Minibinder substitutions against a Bet v I/Major latex protein domain-containing protein

The target was a Bet v I/Major latex protein domain-containing protein from Proteaceae.

Target sequence: MLFTLTPGKGTVALEVSYHFLALAKHGVTSISNELSCPIPPARIFKAAVLDAHNLLPKILPDKIKSIEVQGSGGAGSIKQINLAEDGPFAFIKHRIEELDEANFTVKFSLIEGAVIGEKIEKVVNIVQFVASADGGSIIKVTSEFYTMGEDELQMGKEMATGTFKMVEGYLLENPTAYA

Starting binder sequence: SLSPKEVEEIIRYHAFLQEQFGAPDLMDELEDFLEELMEIREEEGMSDEEFAEFAFESFQEFLEEYQASQQQ

In silico complex, binder last:
Amino acid sequence: MLFTLTPGKGTVALEVSYHFLALAKHGVTSISNELSCPIPPARIFKAAVLDAHNLLPKILPDKIKSIEVQGSGGAGSIKQINLAEDGPFAFIKHRIEELDEANFTVKFSLIEGAVIGEKIEKVVNIVQFVASADGGSIIKVTSEFYTMGEDELQMGKEMATGTFKMVEGYLLENPTAYA
Amino acid sequence: SLSPKEVEEIIRYHAFLQEQFGAPDLMDELEDFLEELMEIREEEGMSDEEFAEFAFESFQEFLEEYQASQQQ
């Protein structure tokens, strides 16, 4: 459910919607889709993720003016995508949260631009390229939209929980780290 | 609840990601879809909450139809 109204106590719709947002993770709006591509995962991951900042402005000049990278391009890097003037957004700023080349997966957050504003603080995106039976790829795209709660403490708890789960994932995949 | 403008921006952002990762011309096809959504909202007199639910459900169907059309 992209964003869900779940009745808590049978209150009026507005009050129920307000409590739902304050309860947080159950109401996080999520959009997912899968695309098919005839290009193998390693090739499309290199082009569309690793070299995106050079390639995308060249092949999509009517939509992407430039991509500026701060950092190595790996986890922690900031990518600013400057869009064409007639597009829906002036720019998009992403932070790379995780770059898993072995599994052709990238996790990145929208931190500024586009939908970021008064109600939506953060969007977390996960894109994975999976080999398909016909030799190409299935591209799995998931976006989770995090709304501003009126309960800042609850939102802080959700961010902390997400951080601990990412740390847990890293340590599980890197059993010798910090041993 | 999300306003109709915020719903539209969420849809546009997700469609942009899809296009960036290999969905050709998805944003161009999206324009007619969004226009139809807004027309239905006005005609049916939907509340913001009703519209958001309808729009995201419709967008998922739109993406499924788009993907099916790419597999001719």
């Amino acid at each position: 459910m992209l964003f869900t109204l779940t009745p808590g106590k049978g209150t009026v719709a507005l009050e129920v919607s307000y409590h739902f947002l304050a309860l947080a993770k159950h109401g996080v709006t999520s959009i997912s889709n899968e695309l098919s591509c005839p290009i193998p995962p390693a090739r499309i991951f290199k082009a569309a993720v690793l070299d995106a900042h050079n390639l995308l402005p060249k092949i999509l000049p009517d939509k992407i003016k430039s991509i500026e990278v701060q950092g190595s391009g790996g986890a922690g890097s900031i990518k600013q995508i400057n869009l064409a003037e007639d597009g829906p957004f002036a720019f998009i700023k992403h932070r790379i949260e995780e770059l898993d080349e072995a599994n052709f997966t990238v996790k990145f957050s929208l931190i500024e631009g586009a939908v970021i504003g008064e109600k939506i603080e953060k969007v977390v995106n996960i894109v994975q390229f999976v080999a398909s039976a016909d030799g190409g790829s299935i591209i799995k795209v998931t976006s989770e939209f995090y709304t501003m709660g009126e309960d800042e403490l609850q939102m802080g708890k959700e961010m902390a929980t997400g951080t601990f789960k990412m740390v847990e994932g890293y340590l599980l995949e890197n059993p010798t780290a910090y041993a | 609840s999300l306003s109709p403008k915020e719903v539209e921006e969420i849809i546009r952002y997700h469609a942009f990601l899809q296009e960036q990762f290999g969905a050709p011309d998805l944003m161009d096809e999206l324009e007619d879809f969004l226009e139809e959504l807004m027309e239905i909202r006005e005609e049916e007199g939907m509340s913001d909450e009703e519209f958001a639910e309808f729009a995201f459900e419709s967008f998922q169907e739109f993406l499924e139809e788009y993907q099916a059309s790419q597999q001719q």

All structures and binding effects described here were inferred by computation, and none was measured.

The first mutant, p.Ile10Met, had stronger predicted binding than the starting design and became the incumbent. In the binder's first helix, Ile10 had rested against target Ile120 and Phe145. Methionine kept both and also reached target Thr29, suggesting that a longer, unbranched hydrophobic chain spanned this patch better.

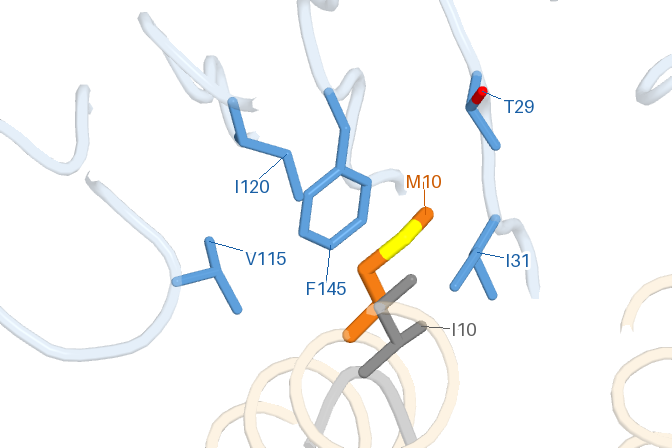
Position 10 with p.Ile10Met near target Thr29, Ile120 and Phe145, showing the old side chain in gray, the new one in orange and target residues in blue. In every panel, a dashed line is a polar contact in that particular model; the discussion ignores those that don't recur across predictions.

With p.Phe56Trp, in the third helix, computed binding stayed about level, and phenylalanine was retained. It had touched target Phe20 and Ile31, whereas tryptophan met Thr29, Ile31 and Phe145 and hydrogen-bonded to the Ser30 backbone. Binder Met10 lost its contact with Thr29, so the larger ring may have traded one interaction for another.

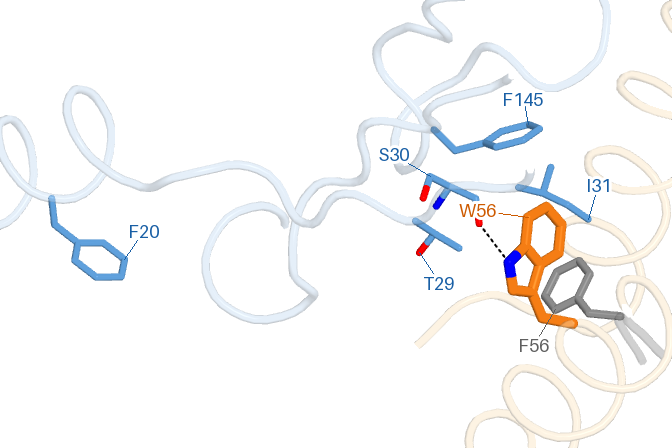
The p.Phe56Trp substitution with target Phe20, Thr29, Ser30, Ile31 and Phe145.

The p.Tyr13Gln mutant ranked lower than the incumbent and was dropped. Tyr13, in the first helix, had lain against target Leu110, Asn125 and Phe145 while hydrogen-bonding to His94 and Asn125. Glutamine touched Leu110, Val115 and Phe145 but made neither bond. The site probably needed the ring both to fill hydrophobic space and to hold a hydroxyl within reach of those polar partners.

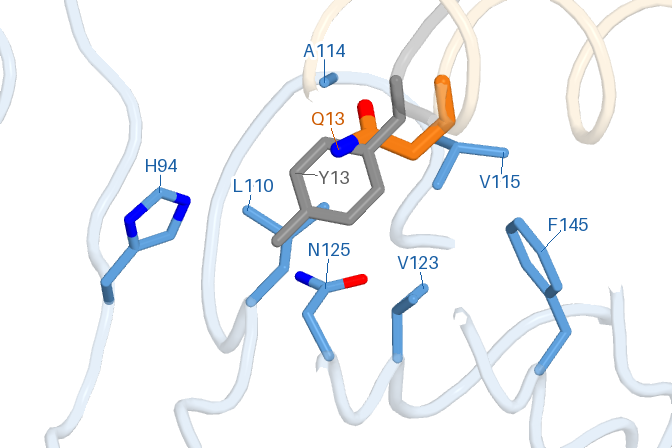
The p.Tyr13Gln substitution with target His94, Leu110, Asn125 and Phe145.

Substitution p.Gln67Met was predicted to be tolerated but offered no advantage, so the incumbent stood. Gln67, late in the third helix, had leaned on target Leu35, and methionine added Ser36. This stretch of target strand appeared to accept a polar or a nonpolar chain of similar length.

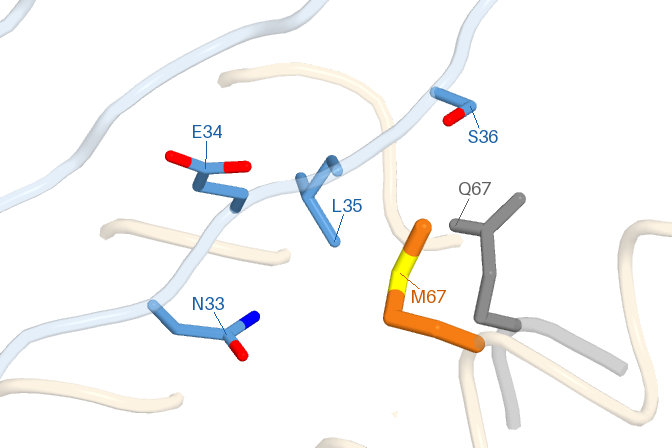
The p.Gln67Met substitution beside target Asn33, Glu34, Leu35 and Ser36.

Computed binding went down with p.Gly22Ala, which was not kept. The glycine, in the loop after the first helix, had only grazed target Ile139, and alanine brushed Leu35, Ile44 and Ile139. Binder Phe16 meanwhile lost target Ile64. The methyl group may have crowded the turn or disfavored a backbone shape open to glycine, though such faint contacts did not settle the cause.

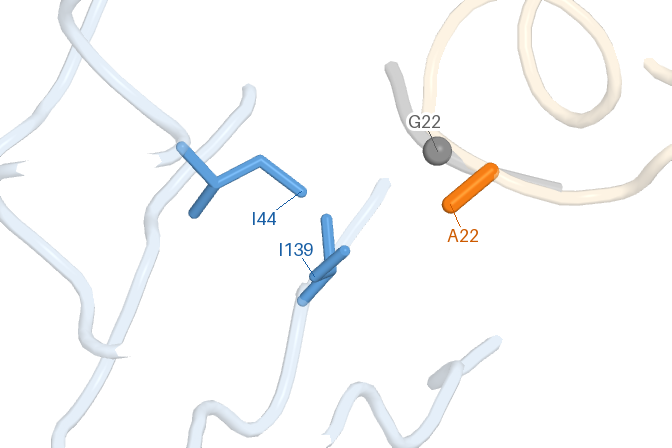
The p.Gly22Ala substitution near target Ile44 and Ile139.

The p.Phe21Met mutant was superior by the score and replaced the incumbent. At the end of the first helix, Phe21 had sat among target Ala48, Val49, Phe108, Val127 and Phe129. Methionine engaged only Phe108, Val127 and Phe129 in this model, while binder Arg12 picked up target Pro88. Since the contacts at position 21 had narrowed, a plausible reading was that a flexible chain fitted this hydrophobic pocket with less strain than a rigid ring.

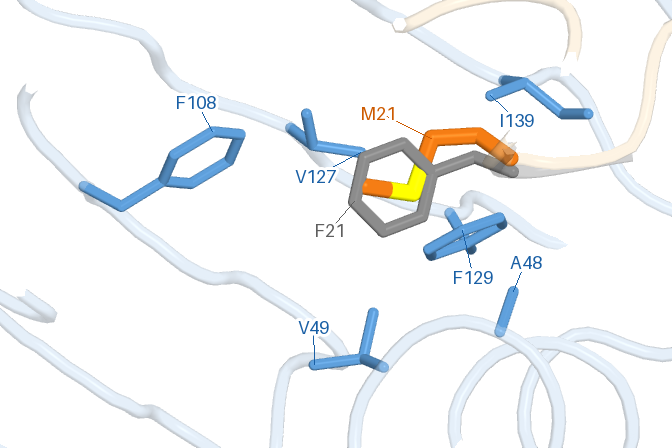
The p.Phe21Met substitution among target Ala48, Val49, Phe108, Val127 and Phe129.

For p.Ile11Leu, predicted binding was weaker, and isoleucine stayed. This first-helix residue had made no consistent contact with the target, and leucine only skimmed target Ile31. Binder Glu9 also lost target Phe89. The contacts explained little, although altered packing within the binder might have shifted the helix.

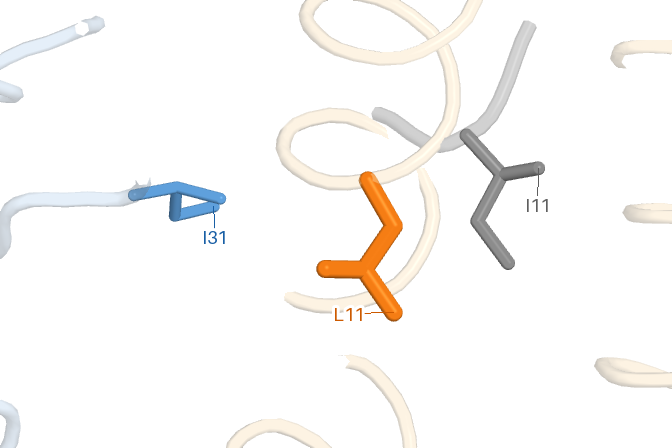
The p.Ile11Leu substitution near target Ile31.

Mutant p.Glu6Thr ranked alongside the incumbent and was not adopted. Early in the first helix, Glu6 had formed a salt bridge with Lys119 in a target loop. Threonine gave that up and touched target Ile120 instead. The charge pair thus seemed replaceable, perhaps because water competes for charged groups at the rim of an interface.

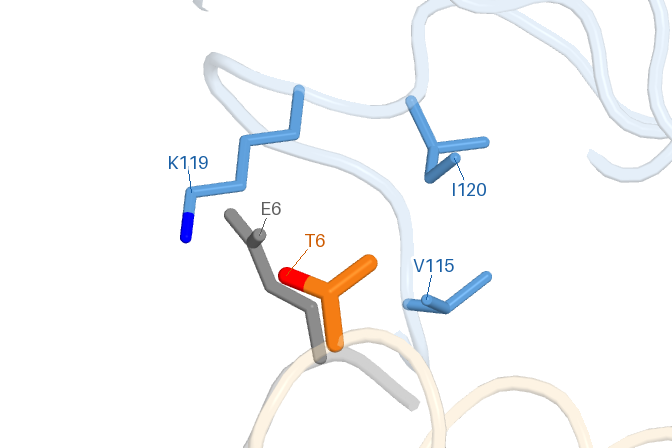
The p.Glu6Thr substitution with target Val115, Lys119 and Ile120.

Computed binding was likewise little changed by p.Gln60Ser, and glutamine remained. From the third helix, Gln60 had hydrogen-bonded to target Asn33, which the shorter serine hardly reached. That bond apparently contributed little.

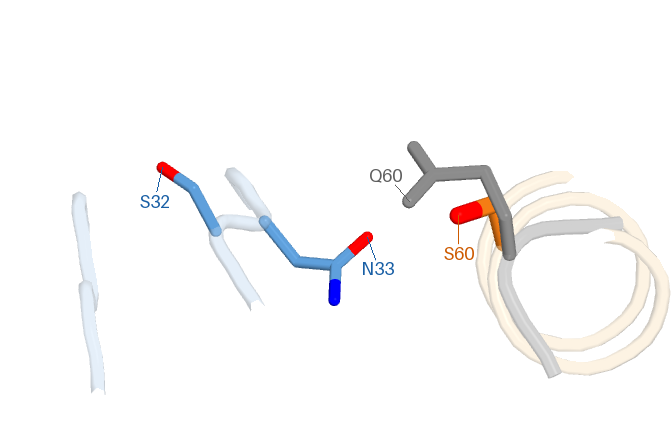
The p.Gln60Ser substitution beside target Ser32 and Asn33.

The combination p.Phe16Ala/p.Leu17Glu/p.Met21Leu was predicted to be severely damaging and was discarded. Phe16 had nestled among target Ile64, Ile81, Leu83 and Ile92, and alanine held none of them. Glu17 kept the leucine's contact with target Phe108 but lost Asn125, and it put a carboxylate in largely nonpolar surroundings. Leu21 retained target Val127 while losing Phe108 and Phe129. Lost hydrophobic packing and a buried charge were both likely costs to the first helix, but the share of each substitution could not be separated.

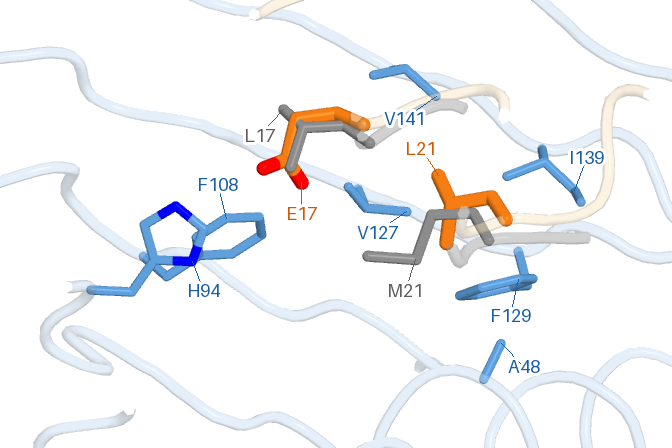
The p.Leu17Glu and p.Met21Leu substitutions with target Phe108, Val127 and Phe129.

With p.Glu9Asp, computed binding went up, and the mutant became the incumbent. Both acids touched target Phe89 from the first helix, and the only gain was between binder Leu17 and target Val141. A shorter side chain may have let the helix settle more closely, but the contacts at position 9 did not themselves account for the result.

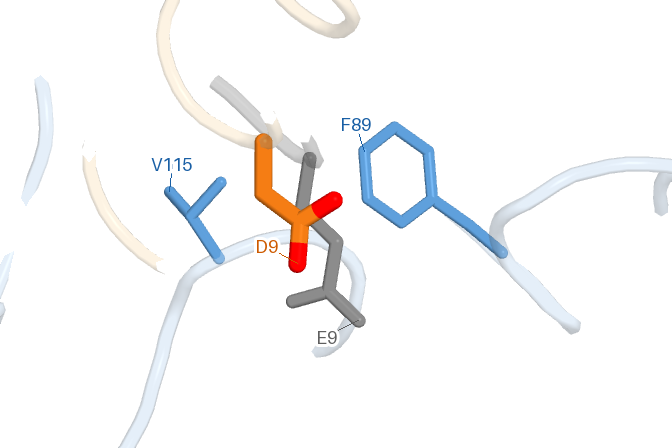
The p.Glu9Asp substitution with target Phe89 and Val115.

The reversion p.Met10Ile ranked far lower, so methionine was kept. Isoleucine still met target Ile120 and Phe145 but no longer reached Thr29. Other first-helix residues suffered too: Tyr13 lost its packing against target Asn125, His14 its hydrogen bond to Asn33, and Leu17 its contact with Val141. Together with the first mutant, this suggested that methionine helped seat the whole helix.

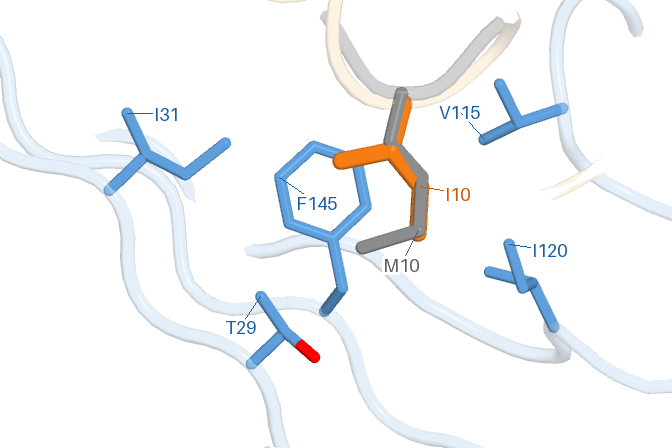
The p.Met10Ile substitution with target Thr29, Ile120 and Phe145.

The p.Gln18Leu mutant was about equal to the incumbent by the score and was not carried forward. Leucine, in the first helix, lay against target Leu35 and Val141 just as glutamine had, while binder Tyr66 lost Leu35. Although those partners were hydrophobic, matching their chemistry brought no evident benefit alone.

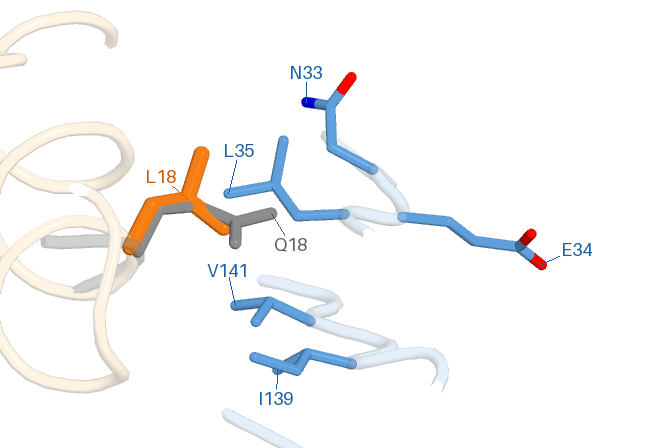
The p.Gln18Leu substitution with target Asn33, Leu35 and Val141.

Predicted binding was stronger for p.Glu6Leu/p.His14Gln/p.Gln18Leu, and this mutant took over as the incumbent. Leu6 exchanged the salt bridge for nonpolar contact with target Val115, Lys119 and Ile120. Gln14 preserved the histidine's contacts with target Ile31 and Val141 and its hydrogen bonds to Asn33 and Ser143, and its amide added a bond to the Ile31 backbone. Leu18 again touched target Leu35 and Val141. Because p.Gln18Leu had been neutral alone, the gain probably arose at position 6, at position 14 or from the combination, and no single substitution could be credited.

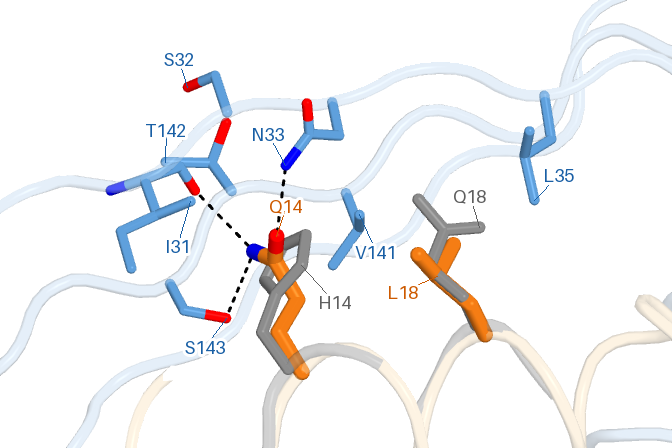
The p.His14Gln and p.Gln18Leu substitutions with target Ile31, Asn33, Leu35, Val141 and Ser143.

Substitution p.Asp9Asn left computed binding essentially where it was, and aspartate stayed. Asparagine touched target Phe89 in the same way, with no changes elsewhere. This implied that the earlier advantage over glutamate had come from shorter length, with charge mattering little.

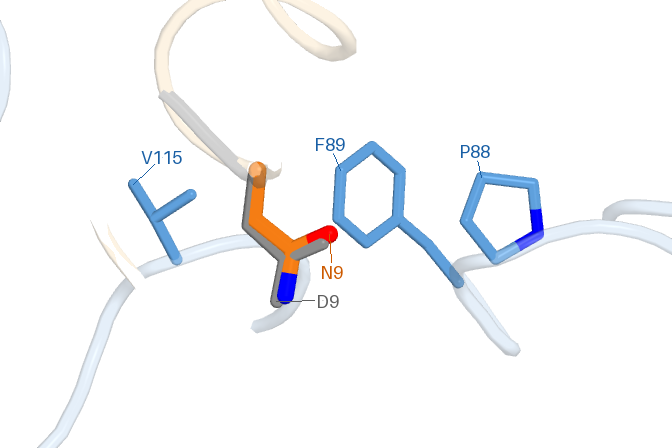
The p.Asp9Asn substitution with target Pro88, Phe89 and Val115.

The p.Leu63Met mutant ranked about level with the incumbent and did not replace it. Leu63, in the third helix, had covered target Asn33 and Leu35, whereas methionine touched only Asn33. Binder Gln14 lost its hydrogen bond to target Ser143 but gained one to the Val141 backbone, so the rearrangements may have balanced out.

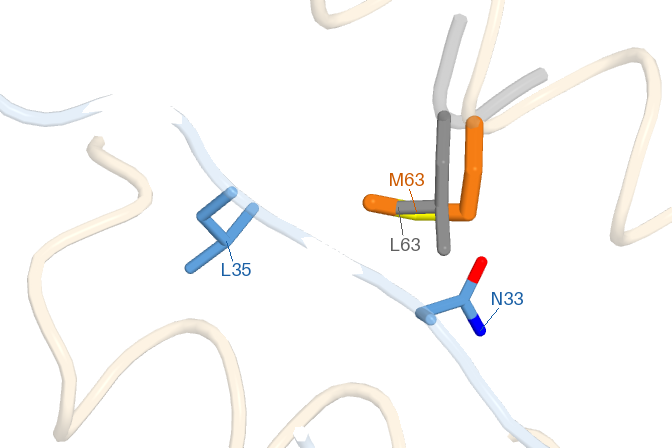
The p.Leu63Met substitution with target Asn33 and Leu35.

The best design overall carried p.Glu6Leu/p.Glu9Asp/p.Ile10Met/p.His14Gln/p.Gln18Leu/p.Phe21Met, all in the first helix. It ranked far higher than the starting design, and its interface was predicted with confidence.

Final binder sequence: SLSPKLVEDMIRYQAFLLEQMGAPDLMDELEDFLEELMEIREEEGMSDEEFAEFAFESFQEFLEEYQASQQQ

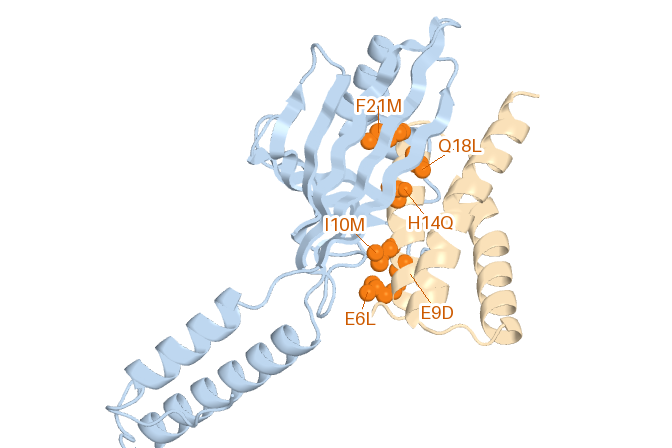
The final complex, with the target in pale blue, the binder in pale orange and side chains that differed from the start as orange spheres.

Overall, the predictions favored a binder whose first helix carried the interface with well-fitted hydrophobic side chains and a few precisely placed polar groups. They preferred methionine to isoleucine at position 10, against target Thr29 and Phe145, and to phenylalanine at position 21, in the pocket around target Val127 and Phe129. They favored tyrosine at 13, bonded to target His94 and Asn125, and a short aspartate or asparagine at 9, beside target Phe89. Nonpolar Phe16 and Leu17 were supported only jointly with Met21, and Leu6, hydrogen-bonding Gln14 and Leu18 only as a set.

Third-helix positions 56, 60, 63 and 67 tolerated the substitutions tried without predicted gain, and the salt bridge to target Lys119 appeared dispensable. The predictions argued against trading the Tyr13 ring for glutamine, putting alanine in place of Gly22 or leucine in place of Ile11, and stripping hydrophobic bulk while adding charge across positions 16, 17 and 21.